Mutating a nanobody against ribosomal protein uS15

The target is small ribosomal subunit protein uS15 from Pseudomonadota.

Target sequence: MSLSTEKKAAIVAEFGRDAKDTGSSEVQIALLTAQINHLQAHFAEHKKDHHGRRGLLRMVSRRRKLLDYLKRTDLALYQSTIARLGLRR

Starting nanobody, numbered sequentially: EVQLVESGGGLVQPGGSLTLSCAASGFPIIDFVMAWYRQAPGKKRELVAGINTLGRKVYMDSVKGRFTISRDNAKNSVYLQMNSLRAEDTAVYYCAAFRFTAIGIIDYWGQGTLVTVSS

Folding the sequences together gives this model.
Amino acid sequence: MSLSTEKKAAIVAEFGRDAKDTGSSEVQIALLTAQINHLQAHFAEHKKDHHGRRGLLRMVSRRRKLLDYLKRTDLALYQSTIARLGLRR
Amino acid sequence: EVQLVESGGGLVQPGGSLTLSCAASGFPIIDFVMAWYRQAPGKKRELVAGINTLGRKVYMDSVKGRFTISRDNAKNSVYLQMNSLRAEDTAVYYCAAFRFTAIGIIDYWGQGTLVTVSS
Repeated sequence: MSLSTEKKAAIVAEFGRDAKDTGSSEVQIALLTAQINHLQAHFAEHKKDHHGRRGLLRMVSRRRKLLDYLKRTDLALYQSTIARLGLRR
Repeated sequence: EVQLVESGGGLVQPGGSLTLSCAASGFPIIDFVMAWYRQAPGKKRELVAGINTLGRKVYMDSVKGRFTISRDNAKNSVYLQMNSLRAEDTAVYYCAAFRFTAIGIIDYWGQGTLVTVSS
């Protein structure tokens, strides 16, 4: 299960440098965050999907790595990104 | 009640101009990414232009230099100025609003306004 094309484009519009910027760390963090939240809602309704839970855990781990990278390389952008995504703490 | 109401669509000849308006009610747009999407018959709905909460604008390649998105937070409205219209711009145009929260993406959509470009 994945985000709609419209929501992905809105994420790129908010966080990206242009409409095609899917590669920057802040865009990837935002895309992962939206997908994680989407899947968490799915698993609240479908508690038996154990395979999908492993995919969710891999996404959370990947987002952590990107956040750690962004914090090291651009602290101001890291802080803005987590604030706009509601990821503080 | 949350509402986005588009207006300004119509029939126009190639090379002509239209201004689309989107009036929001029930919420302030200041914290939202505002965007115009379009859907032509038989095609998927696609982003045309977006304007983020800081005023930064993005456009799809085929409309760059011809279309201009703007927002007026005081009037709670978003606009799309469309110049040099072409037949391929014919579509239903939708206003959309997105807010990113800790638990997901809030999205609001208008009903759409038809733009027809034909000779």

Every structure and verdict here comes from computer prediction, and none has been measured in an experiment.

Step 1. The binder's Thr53 in CDR2 grazes target Glu14, and Thr101 in CDR3 grazes target Asn37 and Leu85. What verdict would you give p.Thr53Glu + p.Thr101Glu?

Result: Unfavourable; predicted binding falls sharply, and no reliable complex emerges. A carboxylate at 53 may repel target Glu14, though either mutation could be responsible.

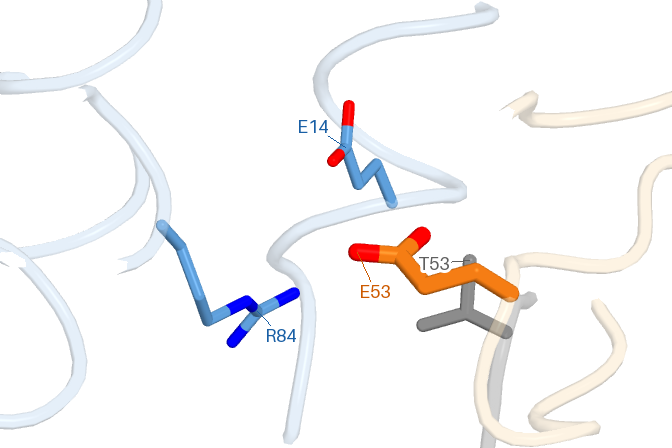
The p.Thr53Glu site, with the old side chain gray, the new one orange, and target Glu14 and Arg84 blue. Dashes in these pictures mark polar contacts in a single prediction; the text counts only contacts that most of the models share.

Step 2. Binder Tyr59 brushes target Ala19, Phe98 rests against target Lys7 and Ala10, and Phe100 covers target Ala10, Ile11, Glu14 and Phe15. Judge p.Tyr59Met + p.Phe98Ser + p.Phe100His: does binding drop?

Result: Yes, predicted binding drops steeply, leaving the binder's placement uncertain. Replacing both phenyl rings with polar groups probably strips away hydrophobic packing on the target helix.

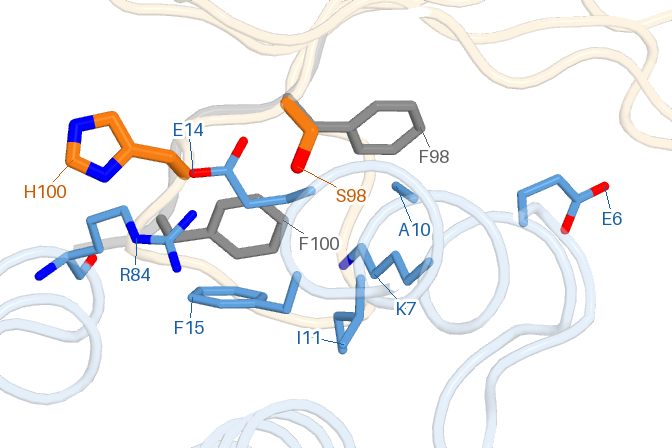
Mutations p.Phe98Ser + p.Phe100His, overlaid on the earlier pose, near target Lys7, Ala10, Ile11 and Phe15.

Step 3. Binder Thr53 skims target Glu14, while Arg56 leans on target Arg17. Does p.Thr53His + p.Arg56Tyr do anything to binding?

Result: Yes, it greatly weakens predicted binding. Rigid rings may fit this part of CDR2 poorly, but there is no dependable structure to check.

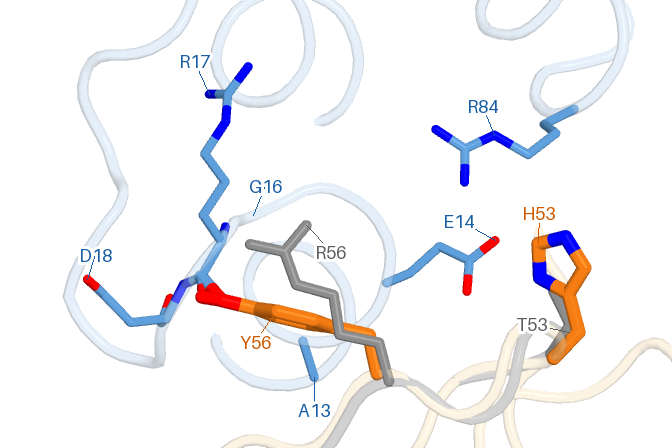
Mutations p.Thr53His + p.Arg56Tyr beside target Glu14, Gly16 and Arg17.

Step 4. Binder Val58 sits against target Ala13, Asp18 and Ala19. Ala102 meets target Gly86 and hydrogen-bonds through its backbone to target Asn37. What is your verdict on p.Val58Thr + p.Ala102Lys?

Result: Unfavourable; predicted binding goes down, and the docking becomes doubtful. Threonine may put a hydroxyl where a methyl fits better, or the long lysine may crowd the target.

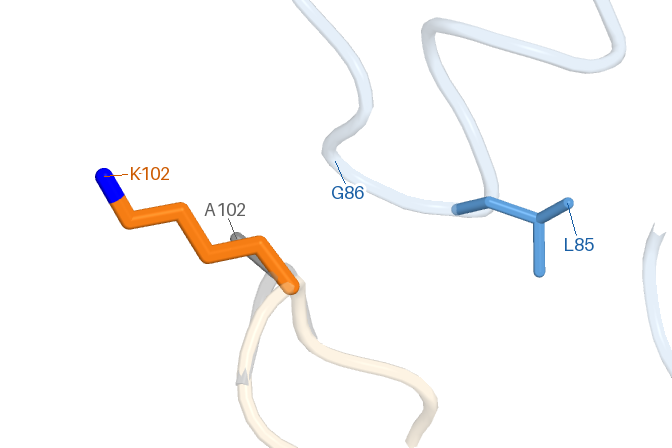
Mutation p.Ala102Lys beside target Leu85 and Gly86.

Step 5. In the binder's CDR3, Phe98 contacts target Lys7 and Ala10, Ala102 contacts target Asn37 and Gly86, and Ile103 just reaches that asparagine. Does binding drop with p.Phe98Leu + p.Ala102Lys + p.Ile103Met?

Result: Yes, modelled binding drops a long way, with no trustworthy arrangement. Lys102 is again a suspect, but so is the loss of the ring at 98.

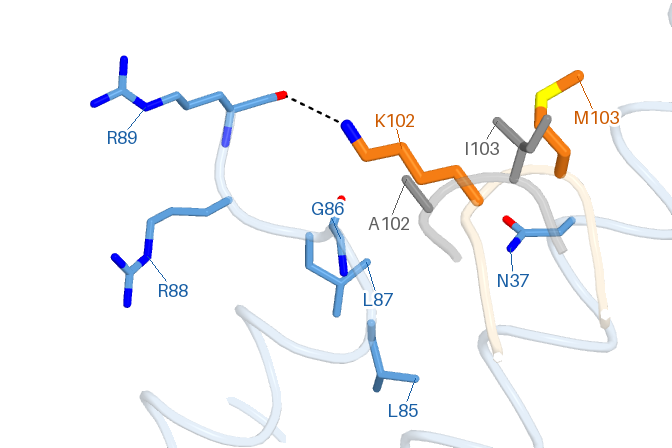
Mutations p.Ala102Lys + p.Ile103Met near target Asn37, Gly86 and Arg88.

Step 6. Binder Val58 lies where a target helix runs into a loop, against target Ala13, Asp18 and Ala19. Does p.Val58Ile change binding at all?

Result: Yes, it strengthens predicted binding, and Ile58 enters the working design. It touches the same residues, so its extra carbon probably fills the space more snugly while preserving valine's branched, nonpolar character.

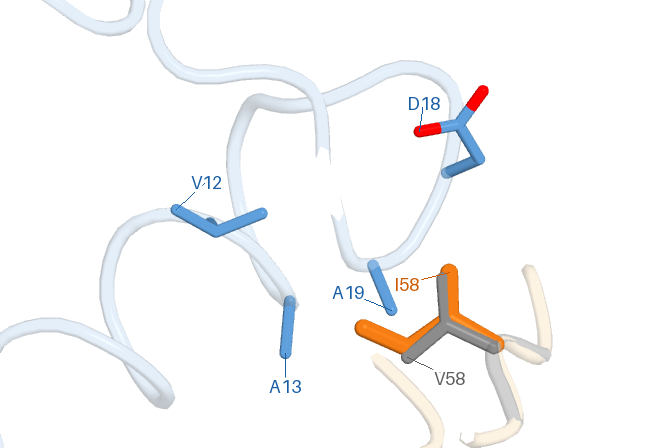
Mutation p.Val58Ile with target Val12, Ala13, Asp18 and Ala19.

Step 7. Binder Asn52 hydrogen-bonds to the backbone of target Glu14, Phe100 covers the patch around target Ile11 and Phe15, and Ala102 meets target Asn37 and Gly86. How would you rate p.Asn52Trp + p.Phe100Met + p.Ala102Phe?

Result: Unfavourable; computed binding is far lower, and the contacts are unresolved. Tryptophan probably forfeits the asparagine's hydrogen bond, while added bulk at 102 or the missing ring at 100 could also hurt.

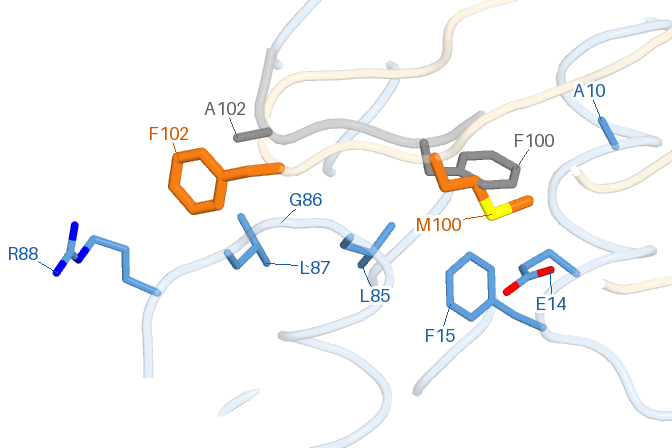
Mutations p.Phe100Met + p.Ala102Phe, overlaid on the earlier pose, near target Glu14, Phe15 and Gly86.

Step 8. Binder Ile58 nestles against target Ala13, Asp18 and Ala19, Phe98 meets target Lys7 and Ala10, and Thr101 brushes target Asn37 and Leu85. Judge p.Ile58Phe + p.Phe98Glu + p.Thr101Tyr: does binding drop?

Result: Yes, predicted binding plunges, and the binder has no settled position. The new rings may be too large, and glutamate seems a poor cover for target Ala10 despite the nearby lysine.

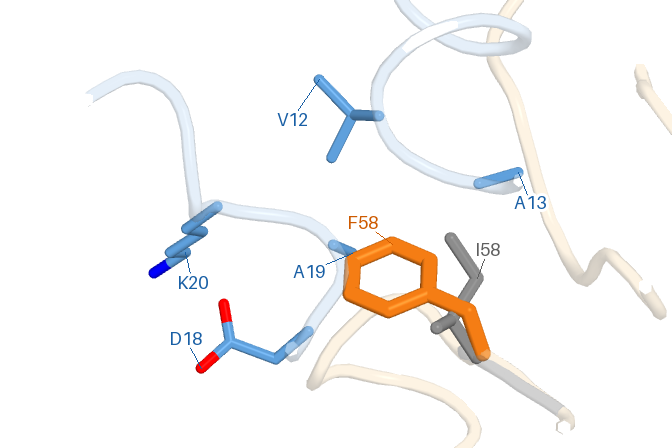
Mutation p.Ile58Phe, overlaid on the earlier pose, near target Ala13, Asp18 and Ala19.

Step 9. Binder Ile58 contacts target Ala13, Asp18 and Ala19, Ile103 grazes target Asn37, and Asp107 lies against target Lys7. Does p.Ile58Thr + p.Ile103Leu + p.Asp107Ser affect binding?

Result: Yes, it weakens predicted binding severely, giving no credible complex. Plausible costs are a smaller, more polar residue at 58 and the loss of negative charge beside target Lys7.

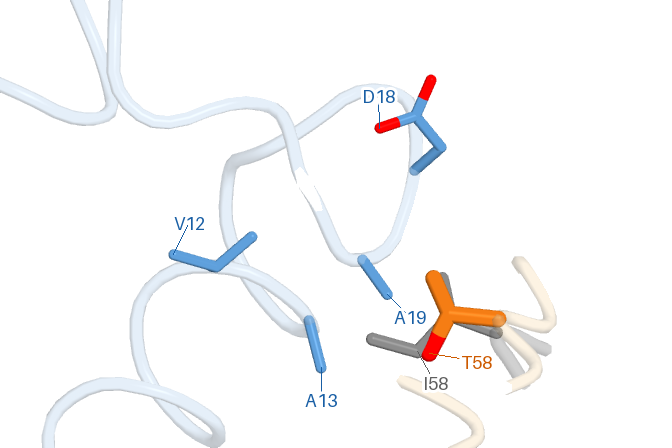
Mutation p.Ile58Thr with target Ala13, Asp18 and Ala19.

Step 10. Binder Val33 in CDR1 touches target Glu14, and Asp107 touches target Lys7. What verdict would you give p.Val33Ile + p.Asp107Glu?

Result: Unfavourable; expected binding falls heavily. Each side chain gains only one carbon, and without a reliable structure the contacts cannot explain the loss.

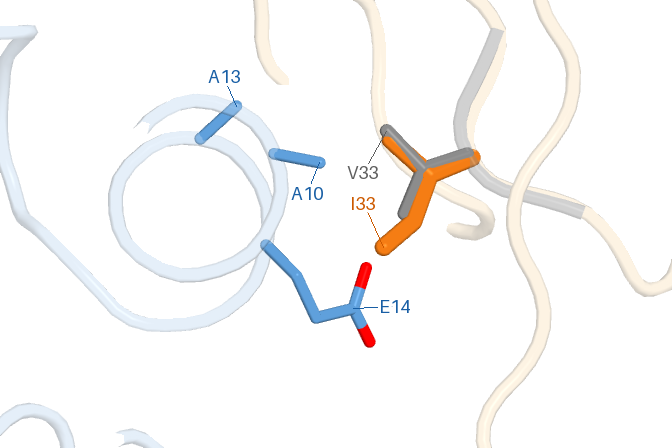
Mutation p.Val33Ile with target Ala10, Ala13 and Glu14.

Step 11. Binder Ile58 meets target Ala13, Asp18 and Ala19, while Phe100 spans target Ala10, Ile11, Glu14 and Phe15. Does binding drop with p.Ile58Asn + p.Phe100Asp?

Result: Yes, predicted binding drops sharply, and the orientation is unclear. Both mutations probably sacrifice nonpolar packing, and aspartate may also repel target Glu14.

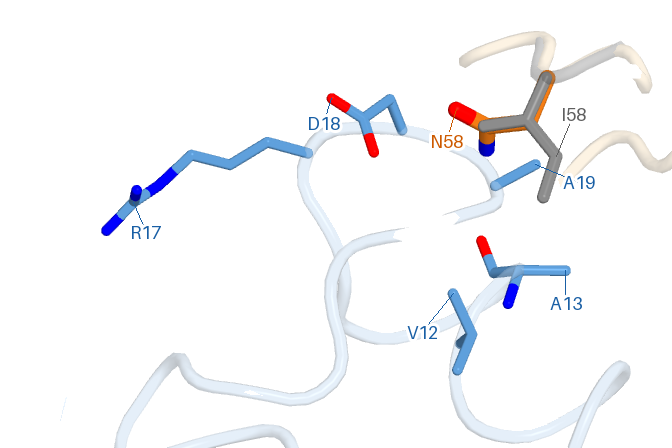
Mutation p.Ile58Asn, overlaid on the earlier pose, near target Ala13, Asp18 and Ala19.

Step 12. Binder Phe98 and Asp107 both contact target Lys7, with the ring also reaching target Ala10. Does p.Phe98Tyr + p.Asp107Leu do anything to binding?

Result: Yes, modelled binding is much weaker, with no convincing fit. Tyrosine's hydroxyl may be hard to accommodate, and leucine offers the target lysine no countercharge.

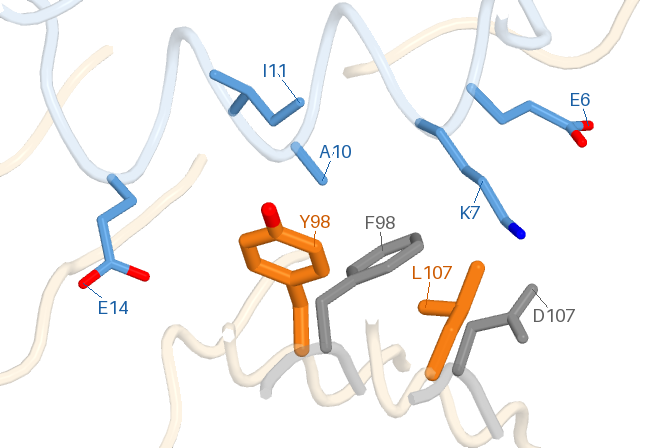
Mutations p.Phe98Tyr + p.Asp107Leu near target Glu6, Lys7 and Ala10.

Step 13. In the working design, Thr53 hydrogen-bonds to target Glu14 and Arg56 to the backbone of target Gly16, while Ile58 meets target Ala13, Asp18 and Ala19. What is your verdict on p.Thr53Asp + p.Arg56Tyr + p.Ile58Phe?

Result: Unfavourable; predicted binding goes far down, and the complex is uncertain. Aspartate may repel target Glu14, and the rings may crowd the adjoining target loop.

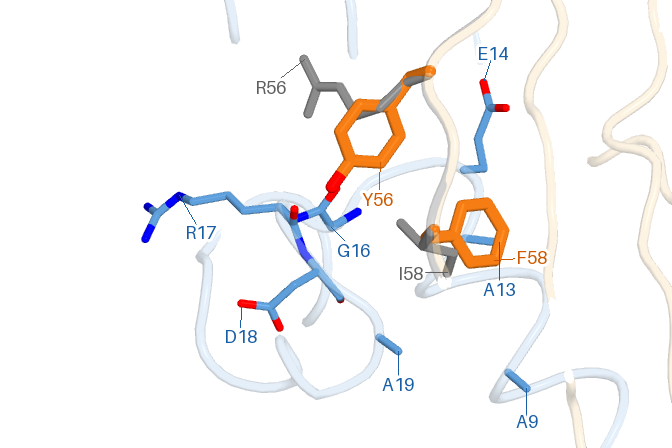
Mutations p.Arg56Tyr + p.Ile58Phe, overlaid on the earlier pose, near target Ala13, Gly16, Arg17 and Asp18.

Step 14. Binder Ala102 touches target Gly86 and makes a backbone hydrogen bond to target Asn37, which Gly104 only skims. Asp107 rests against target Lys7. Judge p.Ala102Pro + p.Gly104Glu + p.Asp107Glu: does binding drop?

Result: No, predicted binding climbs, and all three join the working design. Glu107 forms a salt bridge with target Lys7, Pro102 keeps alanine's contacts, and Glu104 still hardly reaches target Asn37. Elsewhere, Thr53 adds packing and a backbone hydrogen bond to target Glu14, while Phe100 loses touch with target Ala10.

Glutamate's longer reach and proline's stiffening of CDR3 may both help, but neither is tested alone. Since Glu107 is tolerated here, the loss in step 10 may reflect Ile33 or the different surrounding sequence.

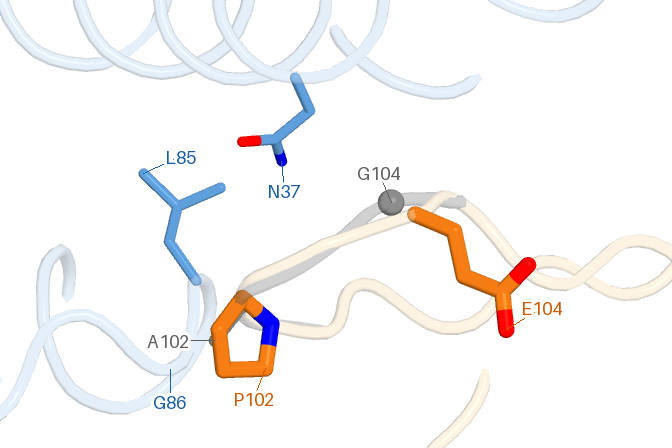
Mutations p.Ala102Pro + p.Gly104Glu near target Asn37, Leu85 and Gly86.

Step 15. Binder Ile58 still sits against target Ala13, Asp18 and Ala19. Does the reversion p.Ile58Val change binding at all?

Result: Yes, it greatly weakens predicted binding. Valine keeps the same neighbours and Phe100 regains target Ala10, but Thr53 loses its hydrogen bonds and packing with target Glu14. Isoleucine's extra carbon may therefore help seat the rest of CDR2.

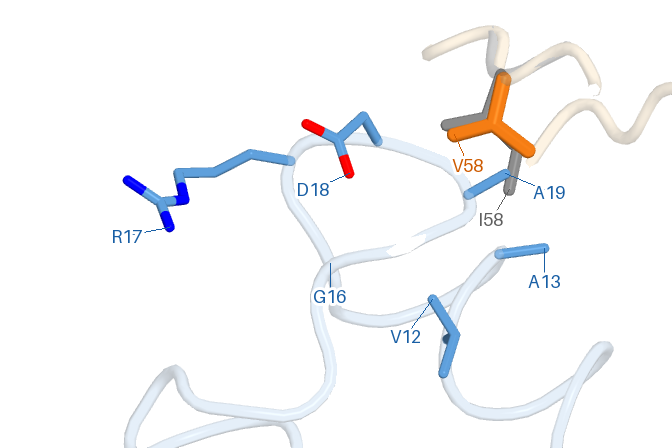
Mutation p.Ile58Val with target Ala13, Asp18 and Ala19.

Step 16. Binder Val33 now contacts target Ala13 and Glu14. How would you rate p.Val33Trp?

Result: Unfavourable; computed binding falls steeply, and the binder cannot be placed reliably. An indole ring is probably too bulky so close to the target helix.

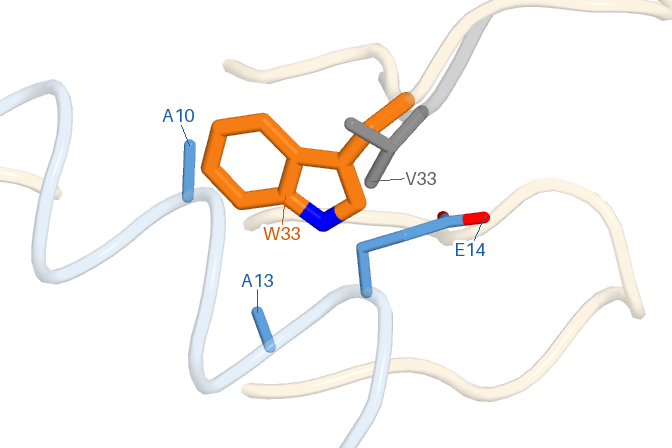
Mutation p.Val33Trp with target Ala10, Ala13 and Glu14.

Step 17. Binder Val33 lies against target Ala13 and Glu14, whereas Lys57 makes no lasting contact with the target. Does binding drop with p.Val33Leu + p.Lys57Ile?

Result: No, predicted binding climbs, and both are kept. Leu33 rests against target Ala10 and Ala13, Ile57 still has no regular partner, and binder Leu54 gains contact with target Arg84. Leucine branches farther from the backbone than valine or isoleucine, which may suit these alanines, though Ile57 could contribute indirectly.

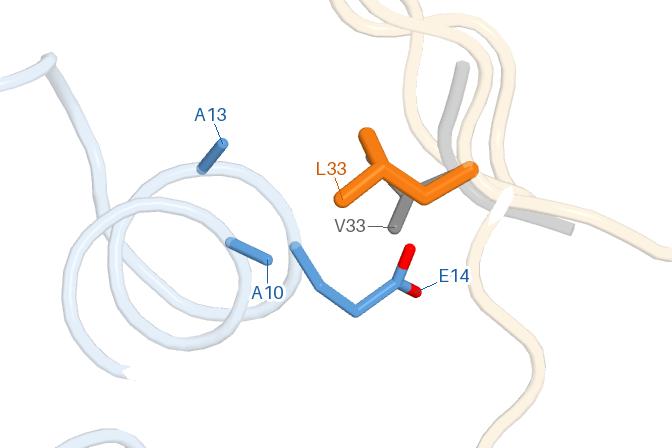
Mutation p.Val33Leu with target Ala10, Ala13 and Glu14.

The best design overall carries p.Val33Leu + p.Lys57Ile + p.Val58Ile + p.Ala102Pro + p.Gly104Glu + p.Asp107Glu. It is predicted to bind far better than the start, with a confidently modelled interface.

Final sequence: EVQLVESGGGLVQPGGSLTLSCAASGFPIIDFLMAWYRQAPGKKRELVAGINTLGRIIYMDSVKGRFTISRDNAKNSVYLQMNSLRAEDTAVYYCAAFRFTPIEIIEYWGQGTLVTVSS

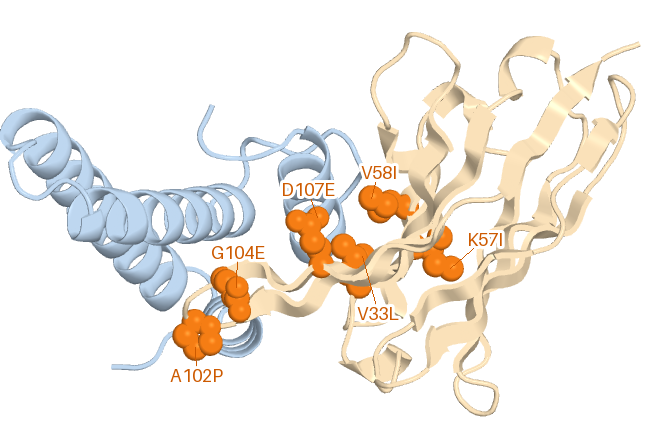
The final complex, with the target pale blue, the binder pale orange, and side chains that differ from the start as orange spheres.

What does this target want from a binder? The predictions favour closely fitted nonpolar side chains along its first helix. These are binder Leu33 against target Ala10 and Ala13, Phe98 against target Ala10, Phe100 over target Ile11, Glu14 and Phe15, and Ile58 against target Ala13, Asp18 and Ala19. Ile58 has the clearest support, having been tested alone in both directions.

Around that core, the favoured design pairs Glu107 with target Lys7, uses small polar Asn52 and Thr53 to hydrogen-bond with target Glu14, and sets compact Pro102 by target Asn37 and Gly86. Its framework adds contacts that no mutation tests, including Tyr37, Arg45 and Trp109 around target Glu6, and a salt bridge from Asp61 to target Lys20.

The predictions argue against tryptophan at binder position 33 and valine at 58. With less certainty, because the mutations come in groups, they also discourage polar or aromatic residues at 58, replacing Phe98 or Phe100, acids at 53, tyrosine at 56, large side chains at 102, and removing the negative charge at 107.